Mutating a minibinder against bacterial methylenetetrahydrofolate reductase

The target is bacterial methylenetetrahydrofolate reductase, an enzyme of folate metabolism, or possibly one domain of it. The site combines an exposed β-strand, neighbouring helices and a leucine-rich chain end.

Target sequence: MDFVRKVDGEVKVLAGIVPVVSARMAEYMNENVPGIFVPQDIIDEMKGVPKGKRVKKGIEVAARIIRKIKEEKICDGVHIMFIGREERIPEILEAAELL

Starting binder, 67 residues: NSGYAIWDFERESAVVLFQSEDRDVAERFLEALRRLAEARGAPGFEAELDEGGRVRAYLESRRLPPQ

Backbone model:
């Protein structure tokens, strides 16, 4: 999902990134949060993850999506919102190879 | 806690905002960003932590296009 934001008097299109940390979270967001779509293959990928490893897997999946968006030039940037785990945002920046 | 990061692919830079009612959490967040920037040799890193536990940071990547 794209997000439009003005930066320095220019309009930039940002992809909103909300990492999911479980299949249940992804299903909830698809059903209850307008404007959010988590593809089924990502939901299925999260279903195979042991309980203690889900947050790290969610970070890795989000990082993969960000790298794809940058490589394919789909958007001008990303807006990363790690709901409930905001202190782990630096791990996403690192995993996505943005720094 | 609350926060987000906006990364600009053209500028290869981020603005990061974070806030916590626990100042120690906010300090650890700022240190995590600083350590990452230092480990990656980021040419620009500026950050502030205020009395209310709000962190505002700006980071630049070494991946800027060559001129």
């Amino acid at each position: 999902m794209d997000f439009v934001r003005k930066v320095d008097g220019e309009v930039k299109v940002l992809a909103g990134i909300v990492p999911v940390v479980s299949a249940r979270m992804a299903e909830y967001m698809n059903e209850n949060v307008p404007g959010i779509f988590v593809p089924q293959d990502i939901i299925d990928e999260m279903k195979g993850v042991p309980k203690g490893k889900r947050v790290k897997k969610g970070i890795e999946v989000a990082a993969r999506i960000i790298r794809k968006i940058k490589e394919e030039k789909i958007c001008d940037g990303v807006h990363i919102m790690f709901i409930g785990r905001e202190e782990r945002i630096p791990e996403i920046l690192e995993a996505a190879e943005l720094l | 806690n609350s926060g987000y990061a906006i990364w600009d692919f053209e500028r290869e830079s981020a603005v990061v905002l974070f806030q916590s009612e626990d100042r120690d959490v906010a300090e650890r967040f700022l240190e995590a960003l600083r350590r990452l920037a230092e480990a990656r040799g980021a040419p620009g890193f500026e950050a502030e932590l205020d009395e209310g536990g709000r962190v505002r940071a700006y980071l630049e990547s070494r991946r800027l296009p060559p001129q």

A computational model supplies every structure and binding change here; nothing is measured. Initially, binder Ala5, Trp7 and Phe9 form backbone hydrogen bonds with target Ile80, Val78 and Asp76, while the binder's helix lies against target Glu87, Pro90 and Glu94. Mutations always refer to the binder, and each mutant is compared with the parent sequence, the best design so far.

What happens with F9V, R11K and F18H?

Prediction: Computed binding goes down sharply, and no reliable complex emerges. In the parent, loop residue Phe9 rests against target Ile69, Lys70 and Leu98, Arg11 pairs with target Asp8, and strand residue Phe18 lies against target Glu86 and Glu87. Valine and histidine offer less nonpolar surface, which may contribute.

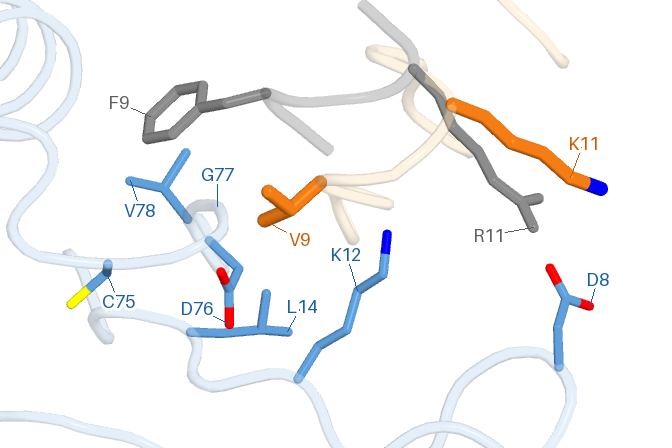
F9V and R11K, overlaid on the parent pose near target Asp8, Lys12 and Asp76, with old side chains gray, new ones orange and target residues blue. The close-ups each come from a single predicted structure, whose polar contacts are dashed; the discussion ignores those that don't recur across predictions.

How do F29Y and S61I affect binding?

Prediction: There is a large predicted loss. On the binder's helix, Tyr29 keeps phenylalanine's contacts with target Glu87 and Pro90. Loop residue Ile61 lacks the hydroxyl that bonded to the target's Leu98 backbone and only grazes Leu99. Binder Arg40 also loses its salt bridge to target Glu94, so polar losses may matter.

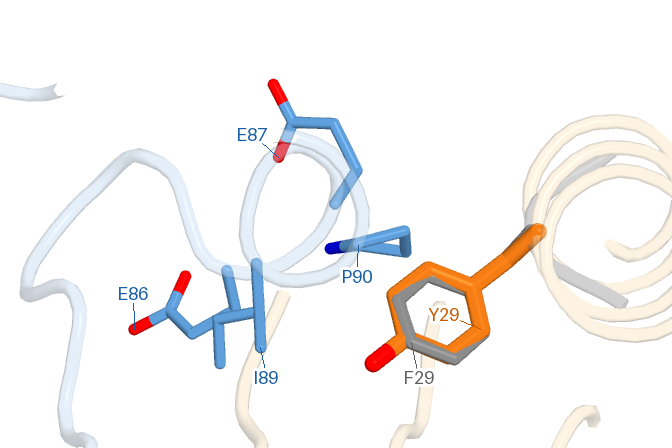
F29Y beside target Glu86, Glu87 and Pro90.

What follows from R11F, F18R, L59F and E60R?

Prediction: Predicted affinity decreases greatly, leaving the binder's placement uncertain. Phe11 cannot reproduce arginine's salt bridge to target Asp8. The other mutations replace the ring against target Glu86 and Glu87, enlarge a strand residue touching target Leu99, and reverse the charge next to it.

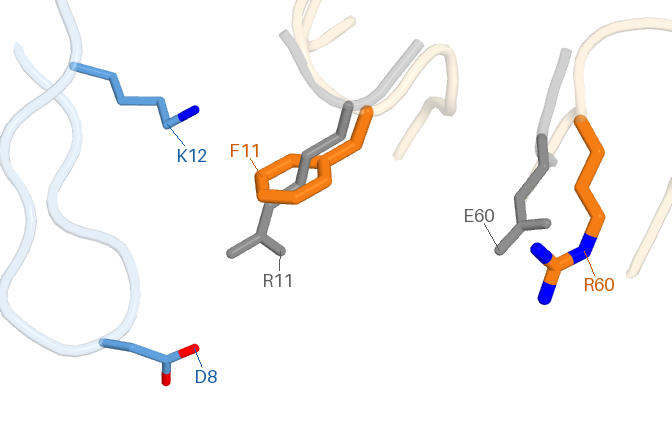
R11F and E60R, with target Asp8 and Lys12.

What do D8G, F9Y and S61I do together?

Prediction: They are expected to reduce affinity greatly, with no dependable pose. Gly8 removes the salt bridge to target Lys12 and may loosen the binder's pairing strand. Tyr9 adds a hydroxyl to a closely surrounded ring, and Ile61 again removes serine's hydrogen bond.

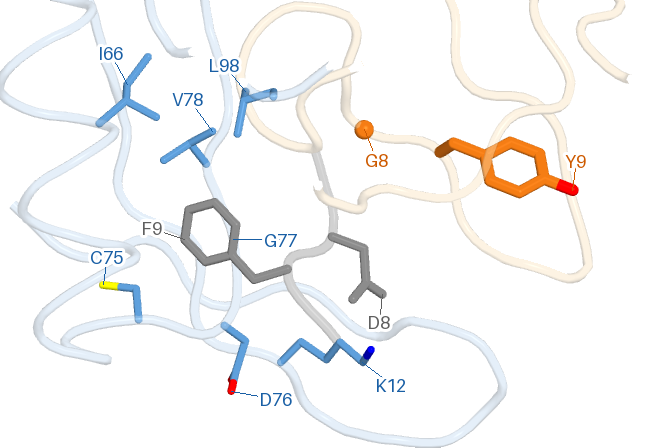
F9Y and D8G, overlaid on the parent pose near target Lys12, Ile66 and Asp76.

How does a mutant with N1Y, W7D and D8A fare?

Prediction: Computed binding falls steeply, and the model cannot settle on a complex. Binder Asn1 made little contact, but Trp7 covered target Leu98 and Leu99, which probably make poor neighbours for aspartate. Ala8 also gives up the charge pairing with target Lys12.

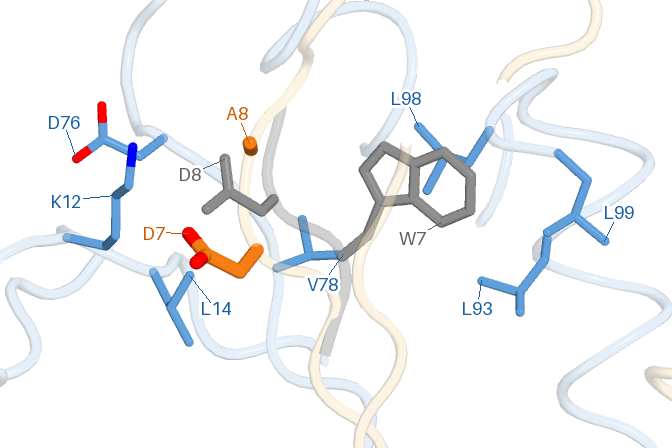
W7D and D8A near target Lys12, Leu98 and Leu99.

What is the effect of G3R with E60D?

Prediction: The predicted loss is large, with no trustworthy pose. Binder Gly3 only brushed target Glu86 and Ile89, and binder Glu60 hardly reached target Leu99, so contacts explain little. Glycine's small size or flexibility may matter just before the pairing strand.

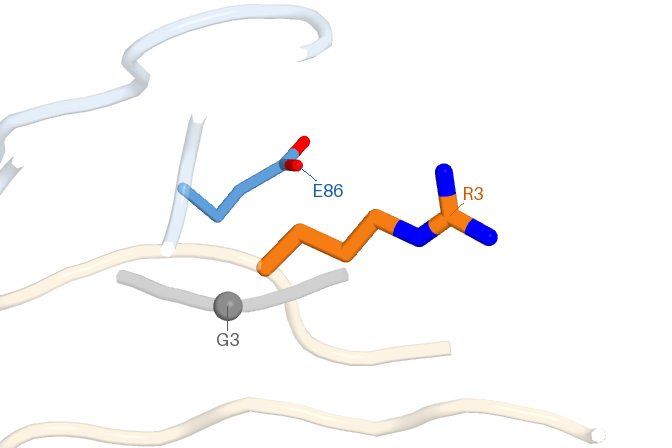
G3R beside target Glu86.

What about I6M, F9I, R11L and L36Q?

Prediction: Predicted affinity decreases sharply, and the complex is poorly defined. Binder Ile6 lay against target Arg5 and His79, and Phe9 against Ile69 and its neighbours. Leu11 removes the pairing with target Asp8, while Gln36 makes a helix contact with target Glu94 and Leu99 polar. No single cause can be separated.

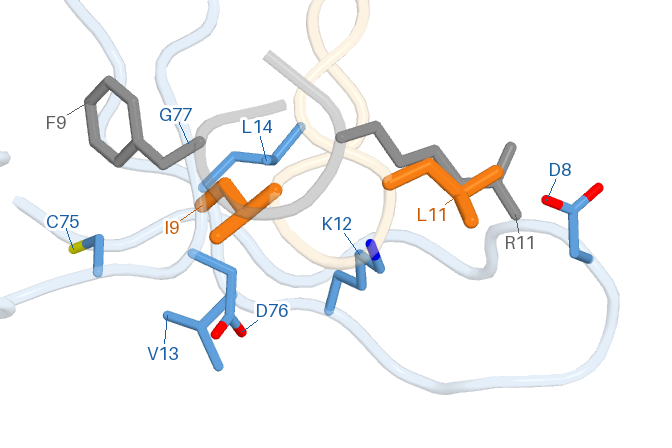
F9I and R11L, overlaid on the parent pose near target Asp8, Lys12 and Asp76.

How do W7Y and R40Y change the interface?

Prediction: Predicted affinity increases, and this mutant becomes the parent sequence. Binder Tyr7 keeps the backbone bond to target Val78 and the contact with Leu98, but releases Leu99. On the binder's helix, Tyr40 trades a salt bridge with target Glu94 for a hydrogen bond and packing, while still touching Leu99. Tyrosine plausibly suits this mixed polar and oily surface. The gain comes despite binder Glu12 losing its salt bridge to target Lys70.

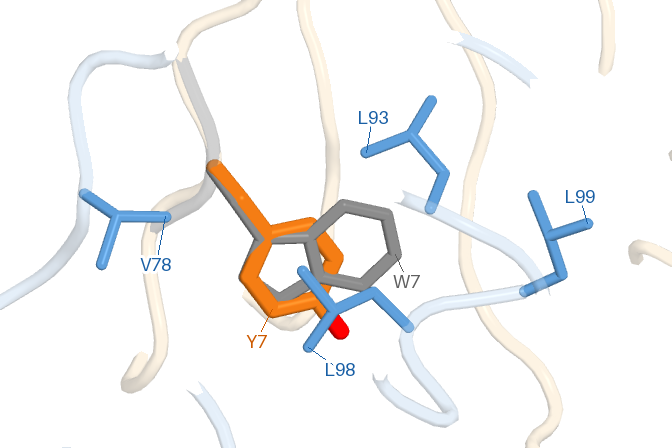
W7Y among target Val78, Leu93, Leu98 and Leu99.

What results from Y4F, Y7W, E10S and V16K?

Prediction: A large predicted loss follows, without a reliable pose. Phe4 retains a ring where tyrosine met target His79, and Trp7 restores the original residue. Ser10 removes a salt bridge to target Lys12, though also a possible repulsion from target Glu10. Lys16 puts charge near the target's nonpolar Leu93, which may be costly.

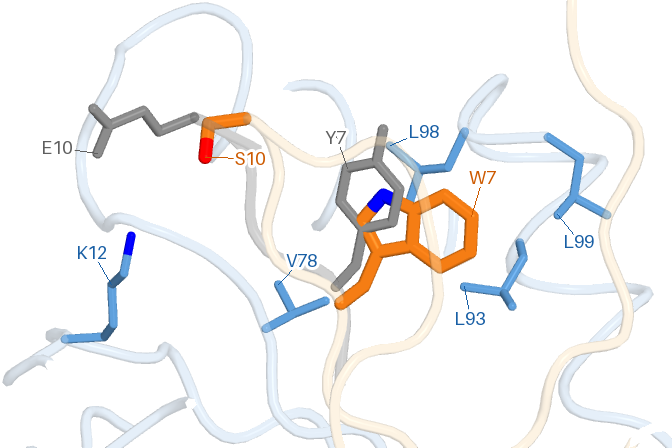
Y7W and E10S near target Lys12, Val78 and Leu98.

Where do F29Y, L59N and R63L lead?

Prediction: Computed binding goes down substantially. Tyr29 again preserves contact with target Glu87 and Pro90. Asn59 loses leucine's packing against target Leu99, Leu63 loses arginine's contacts with target Glu97 and Leu99, and binder Ser61 lets go too. A weaker hold on the target's tail is a plausible cause.

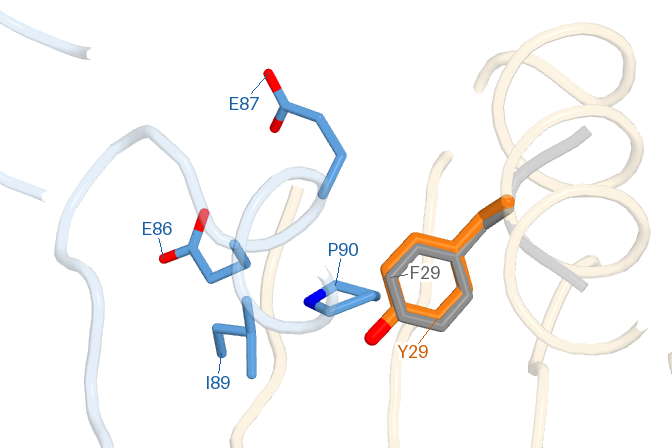
F29Y near target Glu87, Ile89 and Pro90.

How does the binder respond to S2K, F18K and F29W?

Prediction: Affinity is expected to drop greatly, and placement is uncertain. Binder Ser2 only skimmed target Glu86, whereas both phenylalanines packed against target Glu87. Lysines might seem suited to this acidic patch, but losing one ring and enlarging the other may disrupt the fit.

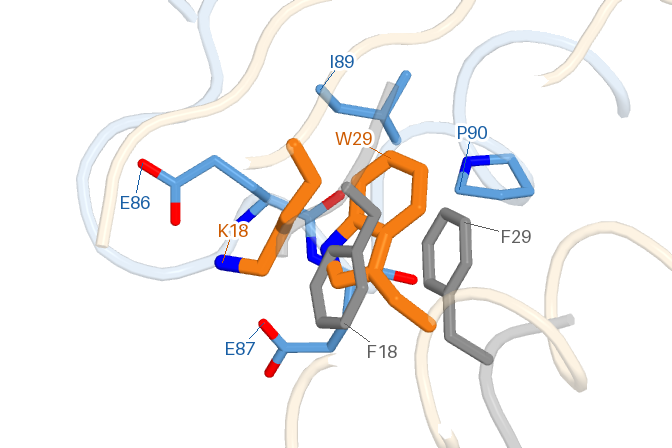
F29W and F18K beside target Glu86, Glu87 and Pro90.

What happens with I6D and R62P?

Prediction: Predicted affinity decreases. Binder Ile6 packed against target His79; Asp6 adds a hydrogen bond to it, a salt bridge to target Arg5 and contact with Leu14. Pro62 moves closer to target Leu99 as binder Ser61 withdraws. These mostly added contacts do not explain the loss, though proline may constrain the loop.

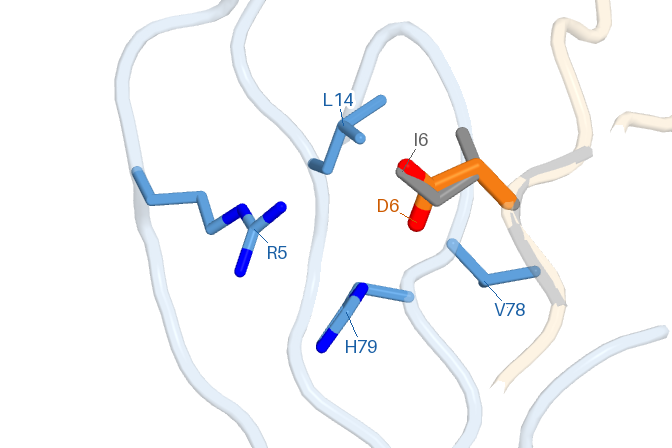
I6D among target Arg5, Leu14 and His79.

And with N1S, Y4F, I6D and S20D?

Prediction: This combination is expected to enhance affinity and becomes the parent sequence. Ser1 hydrogen-bonds to target Glu86, which asparagine only brushed. Phe4 stays against target His79, Asp6 again adds a hydrogen bond to His79 and contact with Leu14, and Asp20, like serine, makes no lasting contact. Binder Arg62 gains a backbone bond to target Leu99, while some packing elsewhere is lost. The new hydrogen bonds may help, but I6D has now accompanied both a loss and a gain.

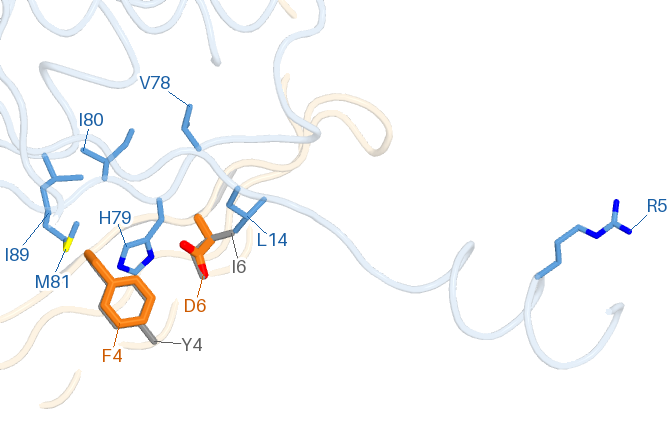
I6D and Y4F near target Arg5, Leu14 and His79.

What do F9I, E10Q and L59I produce?

Prediction: Computed binding is essentially unchanged, so the parent stays. Ile9 preserves phenylalanine's packing on target Ile69 and Lys70 and its backbone bond to Asp76. Gln10 replaces a salt bridge to target Lys12 with a hydrogen bond, and Ile59 sits more firmly against target Leu99. Position 9 apparently need not be aromatic here.

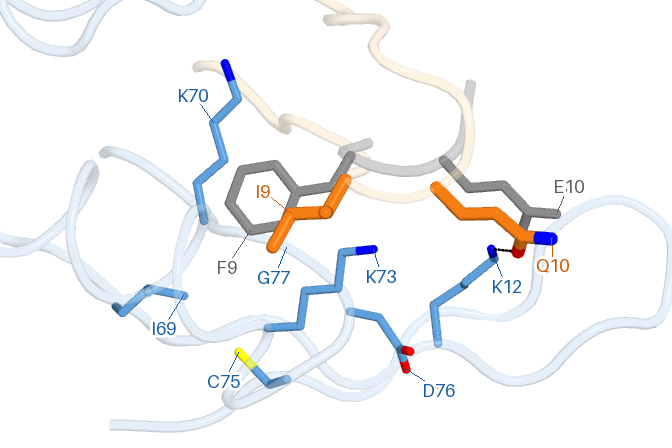
F9I and E10Q near target Lys12, Ile69 and Lys70.

What is the outcome of Y7F, F9P, F18L and R62H?

Prediction: Predicted affinity decreases markedly, with no convincing complex. Pro9 lacks a backbone NH, which could disturb pairing with target Asp76. Phe7 drops a hydroxyl near target Leu98, Leu18 removes the ring beside target Glu86 and Glu87, and His62 alters a residue bonded to target Leu99.

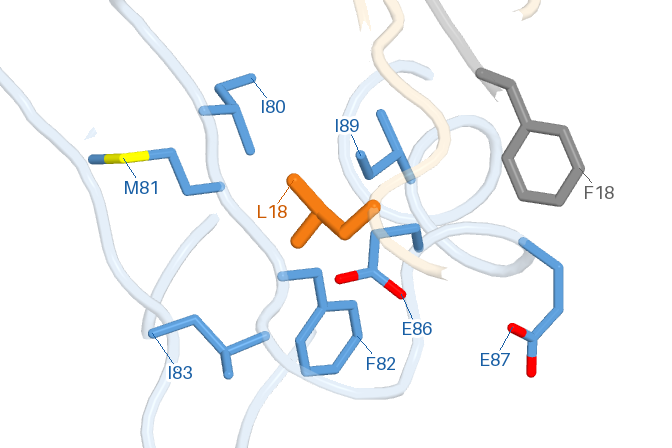
F18L, overlaid on the parent pose near target Glu86, Glu87 and Ile89.

How do F4T, L33W and L36V compare with the parent?

Prediction: They bring a large predicted loss. Thr4 still touches target His79. On the binder's helix, Trp33 reaches beyond target Pro90 to Ile89 and Leu93, while Val36 loses target Glu94 and Leu99. Binder Ser1, Phe18 and Phe29 also lose contacts, suggesting that the changed bulk shifts the fit.

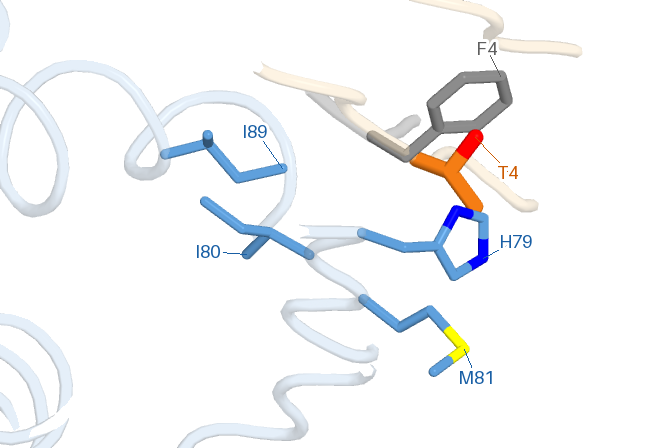
F4T beside target His79, Ile80 and Met81.

What comes of F29R, A42L and S61A?

Prediction: Computed binding goes up, making this the parent sequence. Where Phe29 packed against target Glu87 and Pro90, Arg29 forms salt bridges with Glu86 and Glu87. Loop residue Leu42 reaches target Leu99, which alanine did not, and Ala61 keeps serine's contact with it, although binder Leu36 loses that contact. Charge matching and new nonpolar packing could both contribute.

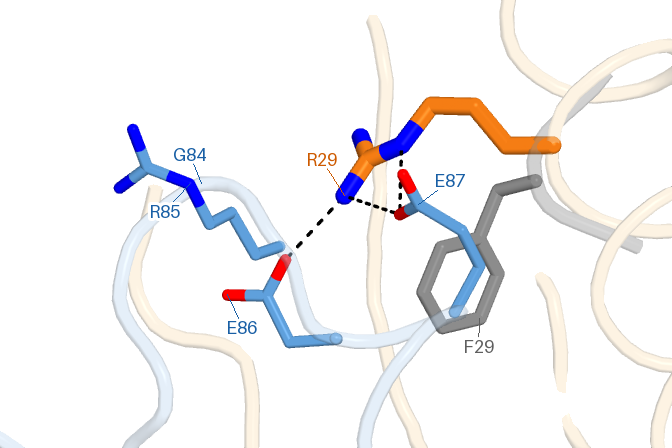
F29R beside target Glu86 and Glu87, with the old binder overlaid on the new pose.

This mutant is the best overall, with a confidently modelled interface and a large predicted gain over the start.

Final sequence: SSGFADYDFERESAVVLFQDEDRDVAERRLEALRRLAEAYGLPGFEAELDEGGRVRAYLEARRLPPQ

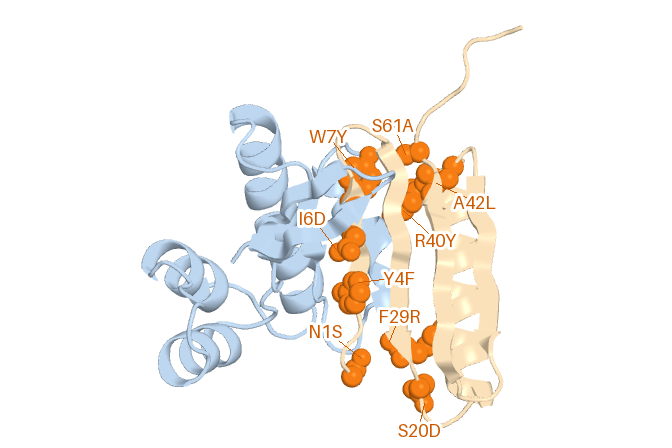
The final complex, with the target pale blue, the binder pale orange and side chains that differ from the start as orange spheres.

The predictions favor a binder that pairs backbone with target Asp76, Val78 and Ile80 through positions 9, 7 and 5. Around that strand they favor an aromatic ring at 4 against target His79, tyrosine at 7 against Leu93 and Leu98, and phenylalanine or isoleucine at 9 against Ile69. Charges are complementary: binder Asp6 meets target Arg5, binder Asp8 and Glu10 meet target Lys12, binder Arg11 meets target Asp8, and binder Arg29 meets target Glu86 and Glu87. Binder Phe18 packs against those glutamates, leucines at 33 and 36 cover target Pro90, and binder Tyr40, Leu42 and Ala61 gather around target Leu99.

The predictions discourage replacing binder Gly3, Asp8, Arg11 or Phe18, placing aspartate at 7 or proline at 9, and adding bulk at 33 or 61. Because every mutant combines mutations, these preferences remain inferences about individual positions.